Scientist: How does a binder grip a helical surface where aromatic and greasy side chains lie among charged ones? The target is the putative bacterioferritin BfrB from Mycobacteriaceae: MTATDTPKTKFNALLHDQIGHEFTASQQYIAIAAYFDDADLPQLAAHFYKQAVEERNHAMMIVRYLIDRRVSVEIPRWGR

The starting minibinder has 88 residues: SRRRREELERIKALIVAEQREHIGLIRRLMRALKAIDEAIDDDDDDDDEEEVEAIEEAMEILGEINDFRRRNMDVFKVLMDKAIAAAQ

The two are predicted to dock like this:
Amino acid sequence: MTATDTPKTKFNALLHDQIGHEFTASQQYIAIAAYFDDADLPQLAAHFYKQAVEERNHAMMIVRYLIDRRVSVEIPRWGR
Amino acid sequence: SRRRREELERIKALIVAEQREHIGLIRRLMRALKAIDEAIDDDDDDDDEEEVEAIEEAMEILGEINDFRRRNMDVFKVLMDKAIAAAQ
């Protein structure tokens, strides 16, 4: 049994993990965009640069939600 | 070069379709978070049934997002390879 004691506590832990997932997705879209930019496909690159911004915004929405509920927020470390 | 452009547009459309599903899932999550807040405000903490139900729904949506993202990595890898090949 890996869950915490209450649904609320379990959900907050999942939201913290999700912040990291959203930032990772943003970084993945930047890598995809750079790949297309390097391949001289600028219309595809622009699409993924825009998606990277949107994923970063999704991460920040979750961060704000946790702050508004007065839950301690820790931003996952990138690369370590 | 018309054929190359048409293939790249088709690949772009496939990529956009995958992203549209992801965006829809995120919107569902945001609505679920709002429902949790409203459940807390409505009852003030007396009986957590509405809150628990809303939280459990949000947890299901998180699972769907993560399952979609896991599957999507393979799809994007294939589409990137196709786009590079078409550009050559």
């Amino acid at each position: 049994m890996t869950a915490t004691d209450t649904p609320k506590t379990k959900f907050n832990a999942l939201l913290h993990d999700q912040i990291g997932h959203e930032f990772t997705a943003s970084q993945q879209y930047i890598a995809i965009a750079a790949y297309f930019d390097d391949a001289d496909l600028p219309q595809l690159a622009a699409h993924f640069y825009k998606q990277a911004v949107e994923e970063r915004n999704h991460a920040m929405m979750i961060v704000r939600y946790l702050i508004d509920r007065r839950v301690s927020v820790e931003i996952p470390r990138w690369g370590r | 070069s018309r054929r190359r452009r048409e293939e790249l547009e088709r690949i772009k459309a496939l990529i956009v379709a995958e992203q549209r599903e992801h965006i829809g899932l995120i919107r569902r999550l945001m609505r679920a978070l709002k429902a949790i807040d409203e459940a807390i405000d409505d009852d003030d903490d007396d009986d957590d049934e509405e809150e628990v139900e809303a939280i459990e729904e949000a947890m299901e949506i998180l699972g769907e997002i993560n399952d979609f993202r896991r599957r999507n990595m393979d799809v994007f890898k294939v589409l990137m390879d196709k786009a590079i090949a078409a550009a050559q």

Colleague: It has to cover the greasy parts without burying charges unpaired, here using two helices. Every structure and outcome is computed, and none of these binders has been made or measured.

Scientist: Were the binder to carry I to N at position 26, I to W at 36 and E to Y at 51, how would it fare?

Colleague: Likely worse than the start. Originally, binder I26 touches target H58, I36 touches target F11, and E51 forms a salt bridge with target K8. The variant has no reliable placement, and no single swap can be blamed.

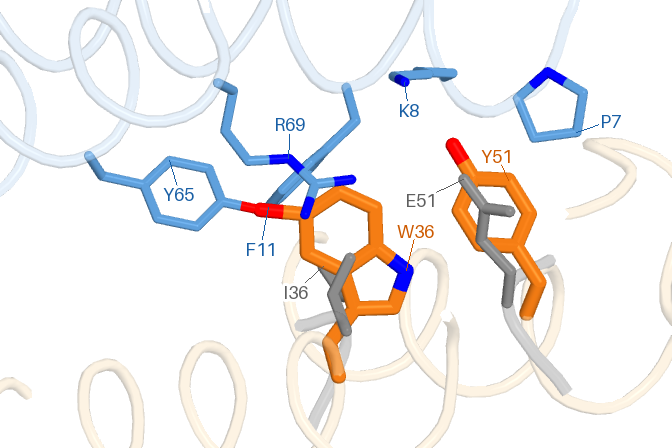
I to W at position 36 and E to Y at 51 near target K8 and F11, with old side chains gray, new ones orange and target residues blue. Throughout, dashed lines are the polar contacts of just the one model drawn; some don't hold up in repeat predictions, and the text doesn't count them.

Scientist: How does R to T at position 69 affect the favourability of binding?

Colleague: It is predicted to go down. Binder R69, on the second helix, pairs with target E22 and E55. Threonine may be too short to reach those acids, though the variant's placement is uncertain.

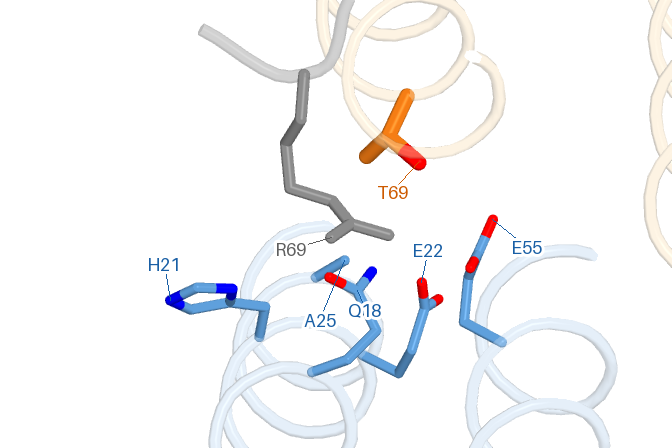
R to T at position 69, near target E22, A25 and E55.

Scientist: Is I to F at position 36 likely to harm binding?

Colleague: Yes, it is predicted to. The binder's isoleucine rests against target F11. A rigid ring may fit that spot poorly, but there is no dependable structure to confirm it.

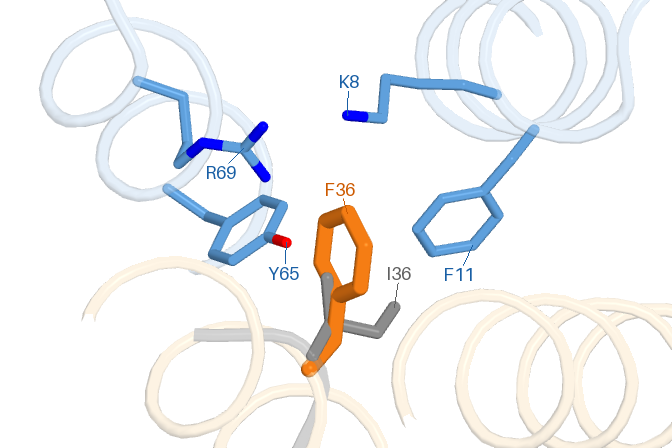
I to F at position 36, near target F11 and Y65.

Scientist: How would the binder fare with Q to F at position 19?

Colleague: Likely far better than the start. The glutamine, on the first helix, hydrogen-bonds to target Q51. Phenylalanine gives up that bond but still touches Q51 and reaches target Y29, H47 and F48. Filling this aromatic cluster probably outweighs the lost bond. Binder K12 also picks up target H47, and M73 picks up target I32. This becomes the best design so far.

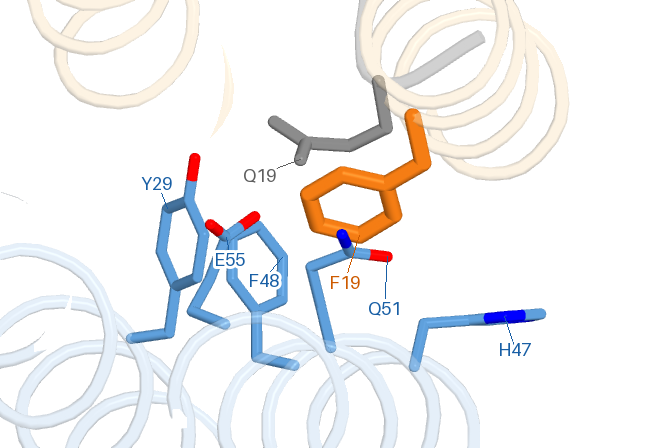
Q to F at position 19, near target Y29, H47, F48 and Q51.

Scientist: On that design, what does I to K at position 55 do to the favourability of binding?

Colleague: It is predicted to fall sharply. Isoleucine covers target P7, K8 and F11, whereas lysine keeps only F11. Binder E51 loses its salt bridge to target K8, and binder L62 loses target F11. The cost may come from disturbing these neighbours as much as from the lysine itself.

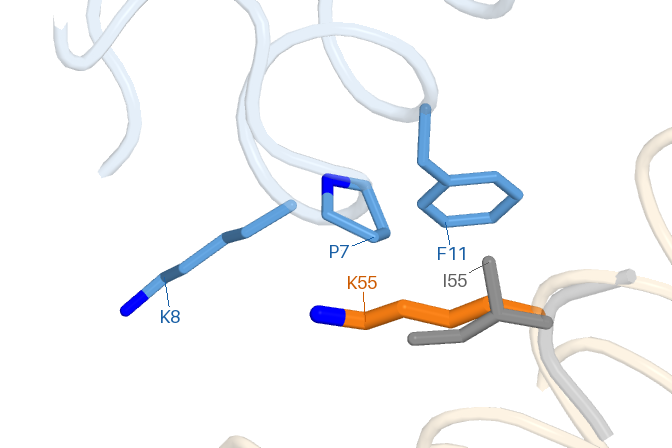
I to K at position 55, near target P7, K8 and F11.

Scientist: Would L to K at position 33 be harmful?

Colleague: Yes, likely very harmful. Binder L33 lies against target F11 and Y65. The variant cannot be placed with confidence, so I can only infer that a long, positive side chain suits this aromatic patch badly.

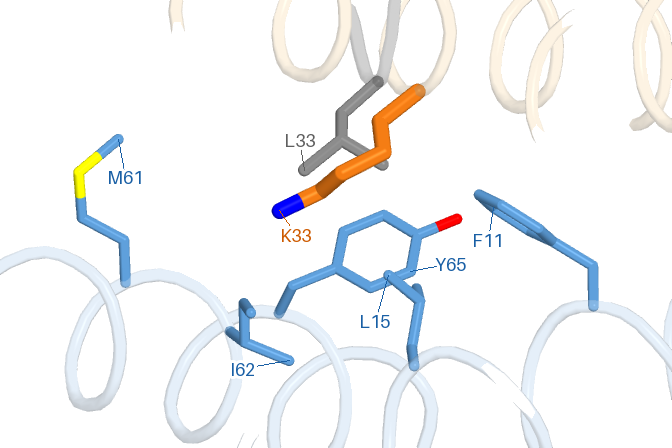
L to K at position 33, near target F11 and Y65.

Scientist: How would a variant with I to N at position 23 and I to F at 26 compare?

Colleague: Likely better than the best design so far. Binder I23 has no steady partner, while asparagine hydrogen-bonds to target Q51. At 26, the larger ring extends contact from target H58 to M61 and I62. Either swap could supply the gain, and both are carried forward.

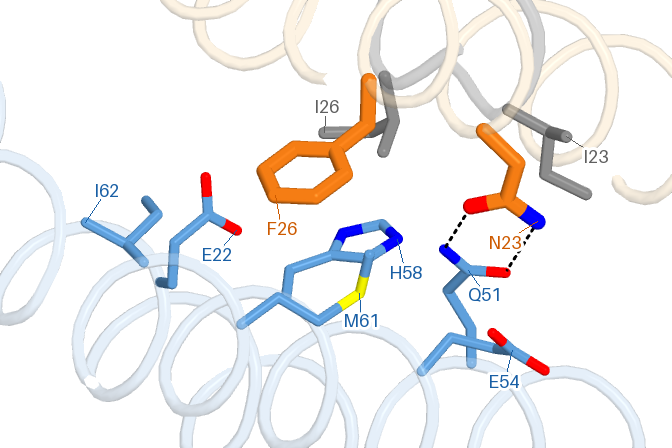
I to N at position 23 and I to F at 26, near target Q51, H58, M61 and I62.

Scientist: How does binding respond to L to E at position 33 with I to F at 55?

Colleague: Its predicted favourability drops. Glutamate still meets target F11 and Y65, and phenylalanine still meets target P7, K8 and F11, so the contacts don't explain it. Stripping water from a carboxylate could be costly, but neither swap is isolated.

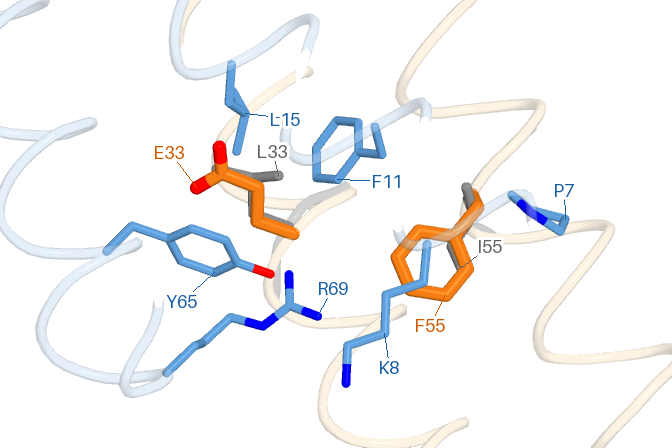
L to E at position 33 and I to F at 55, near target P7, K8, F11 and Y65.

Scientist: Is R to Q at position 69 likely to hurt?

Colleague: No, likely neutral. The salt bridges to target E22 and E55 give way to hydrogen bonds with target Q18 and E22. Taken with the threonine result, this suggests that polar reach matters more than charge. Arginine stays.

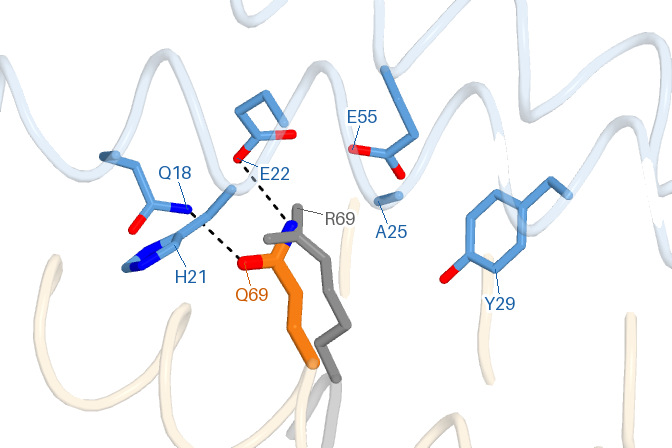
R to Q at position 69, near target Q18, E22 and E55.

Scientist: Were the binder to carry K to E at position 12, F to H at 68 and D to P at 81, how would it fare?

Colleague: Likely better. Glutamate keeps lysine's contacts with target L44 and H47 and adds a hydrogen bond to H47. Position 68 has no steady partner either way, and proline only grazes target Y35. Binder M73 gains target Y29 and I84 gains target A39, while H22 loses a hydrogen bond to target E55. The credit can't be divided, and all three swaps are kept.

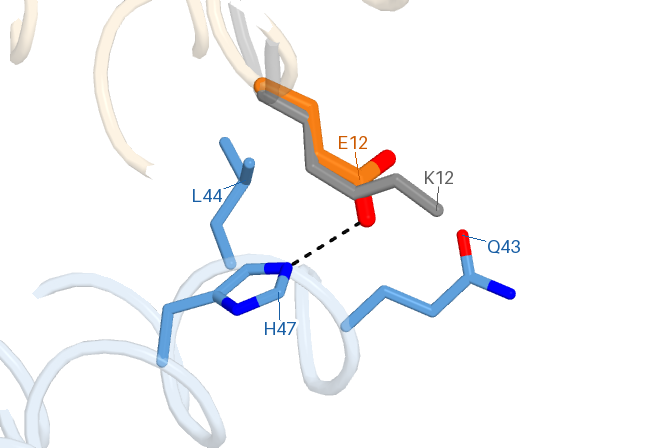
K to E at position 12, near target Q43, L44 and H47.

Scientist: How is favourability affected by M to F at position 80 and P to F at 81?

Colleague: It is predicted to be about unchanged. Binder F80 keeps target Y35 and F36 and trades I32 for A39, while F81 finds no steady partner. Binder M73 and F76 lose target I32, and I84 loses target Y35. The added bulk seems only to rearrange the packing, and neither swap is kept.

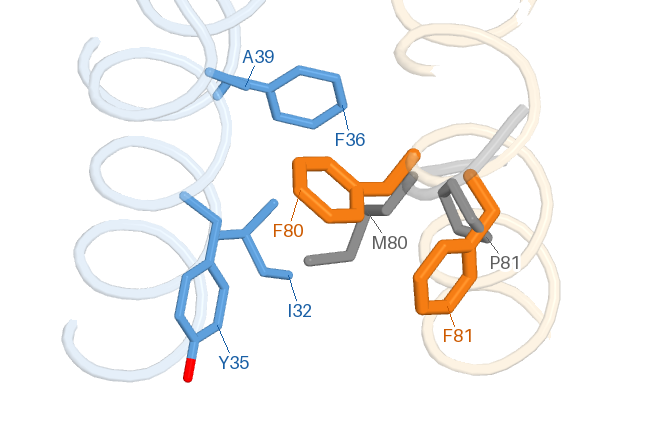
M to F at position 80 and P to F at 81, near target I32, Y35, F36 and A39.

Scientist: Would A to P at position 58, L to F at 62 and F to A at 76 do harm?

Colleague: Yes, they likely would. Position 58 still touches target F11, and F62 adds target L15. But alanine at 76 loses target Y29 and I32, keeping only F48. That lost cover, proline straining the helix, or crowding at 62 could each contribute.

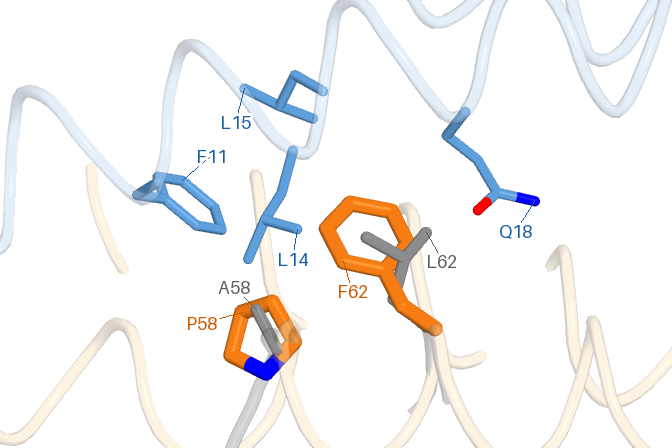
A to P at position 58 and L to F at 62, near target F11, L14, L15 and Q18.

Scientist: How would the binder do with I to A at position 15, F to Y at 19 and F to N at 76?

Colleague: Likely far worse. Tyrosine leaves target Y29 and F48 for K50 and E54, and asparagine no longer packs against target Y29. Alanine keeps target F48 and adds a backbone hydrogen bond to target H47, but binder E12 and V16 lose that histidine. Together the swaps appear to loosen the hold on the aromatic cluster.

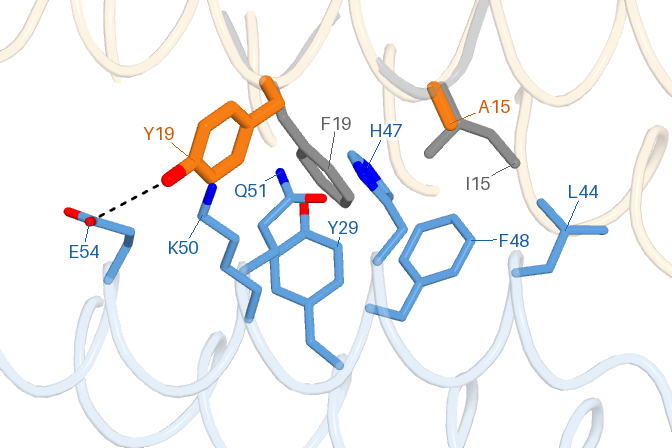
I to A at position 15 and F to Y at 19, near target Y29, H47, F48, K50 and E54.

Scientist: What happens to favourability with E to S at position 12, E to V at 51 and I to K at 55?

Colleague: It is expected to stay about level. Serine keeps the hydrogen bond to target H47, valine drops a faint contact with target K8, and lysine again touches only target F11. That lysine was very costly earlier, so context matters. Perhaps binder E51 now has no salt bridge to lose, or the other swaps compensate. None is kept.

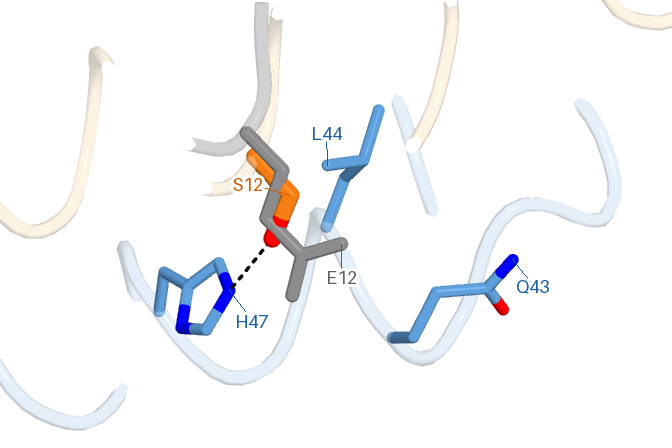
E to S at position 12, near target Q43, L44 and H47.

Scientist: Is it harmful to combine L to N at position 33, I to T at 40 and R to Q at 69?

Colleague: No, likely neutral. Asparagine retains target F11 and Y65, position 40 stays peripheral, and glutamine again bonds to target Q18 and E22. Binder H22 gains hydrogen bonds to target E55 and H58, possibly offsetting M73's loss of target Y29 and I32. The best design so far stands.

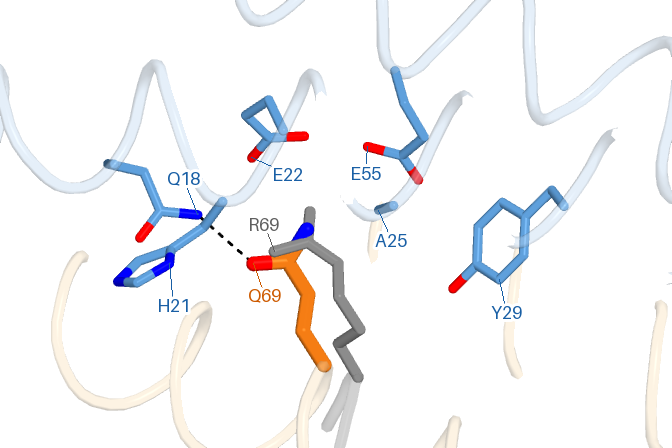
R to Q at position 69, near target Q18, E22 and E55.

Scientist: How would M to Y at position 73 fare?

Colleague: Likely on par. Methionine lies across target Q28, Y29 and I32, while tyrosine merely brushes Q28, so those contacts seem dispensable. Methionine stays.

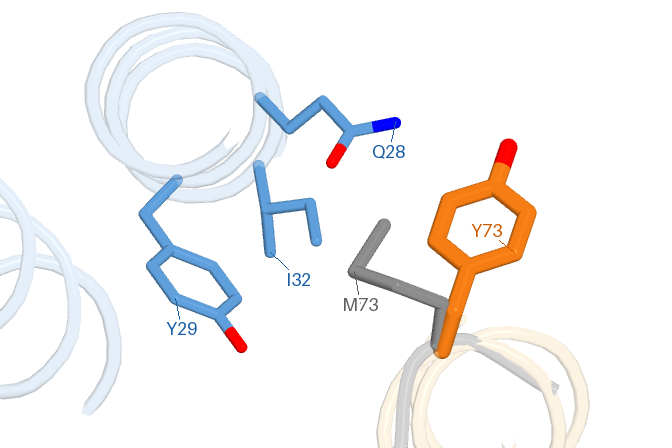
M to Y at position 73, near target Q28, Y29 and I32.

Scientist: How do I to Y at position 55 and P to M at 81 affect favourability?

Colleague: It is predicted to be essentially unaffected. Tyrosine covers target P7, K8 and F11 as isoleucine does, and methionine loses proline's slight touch on target Y35. Binder M73 also loses target Y29. The ring finds no new partner, and neither swap is kept.

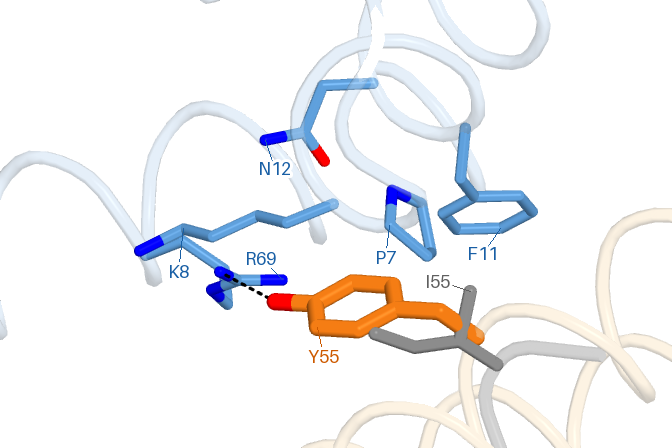
I to Y at position 55, near target P7, K8 and F11.

Scientist: Which design is best overall?

Colleague: The one carrying K to E at position 12, Q to F at 19, I to N at 23, I to F at 26, F to H at 68 and D to P at 81. It is predicted to bind far better than the start, with a confidently modelled interface: SRRRREELERIEALIVAEFREHNGLFRRLMRALKAIDEAIDDDDDDDDEEEVEAIEEAMEILGEINDHRRRNMDVFKVLMPKAIAAAQ

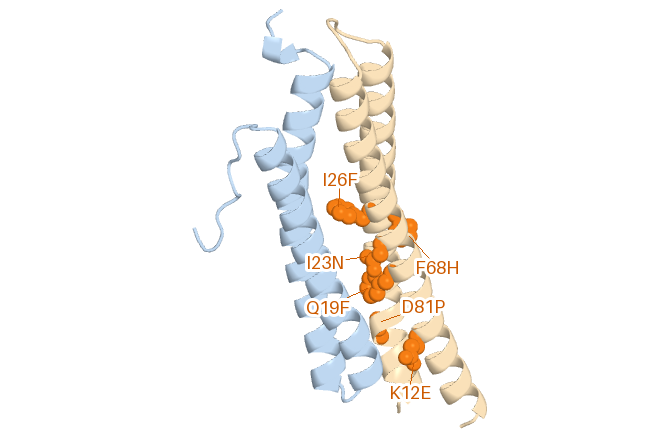
The final complex, with the target pale blue, the binder pale orange and side chains that differ from the start as orange spheres.

Scientist: So what does this target want from a binder?

Colleague: Most clearly, the predictions favor phenylalanine at binder position 19, among target Y29, H47 and F48. From combined swaps, they also support phenylalanines at 26 and 76, and hydrogen-bonding side chains at 12 and 23 for target H47 and Q51. Binder position 69 suits a long polar residue, arginine or glutamine, facing target E22.

Around target F11, they favor keeping binder L33, I36 and I55, although asparagine at 33 and tyrosine at 55 are tolerated in combination. They argue against charge at 33, especially lysine, aromatic bulk at 36 and threonine at 69, while lysine at 55 is a risk that depends on its surroundings.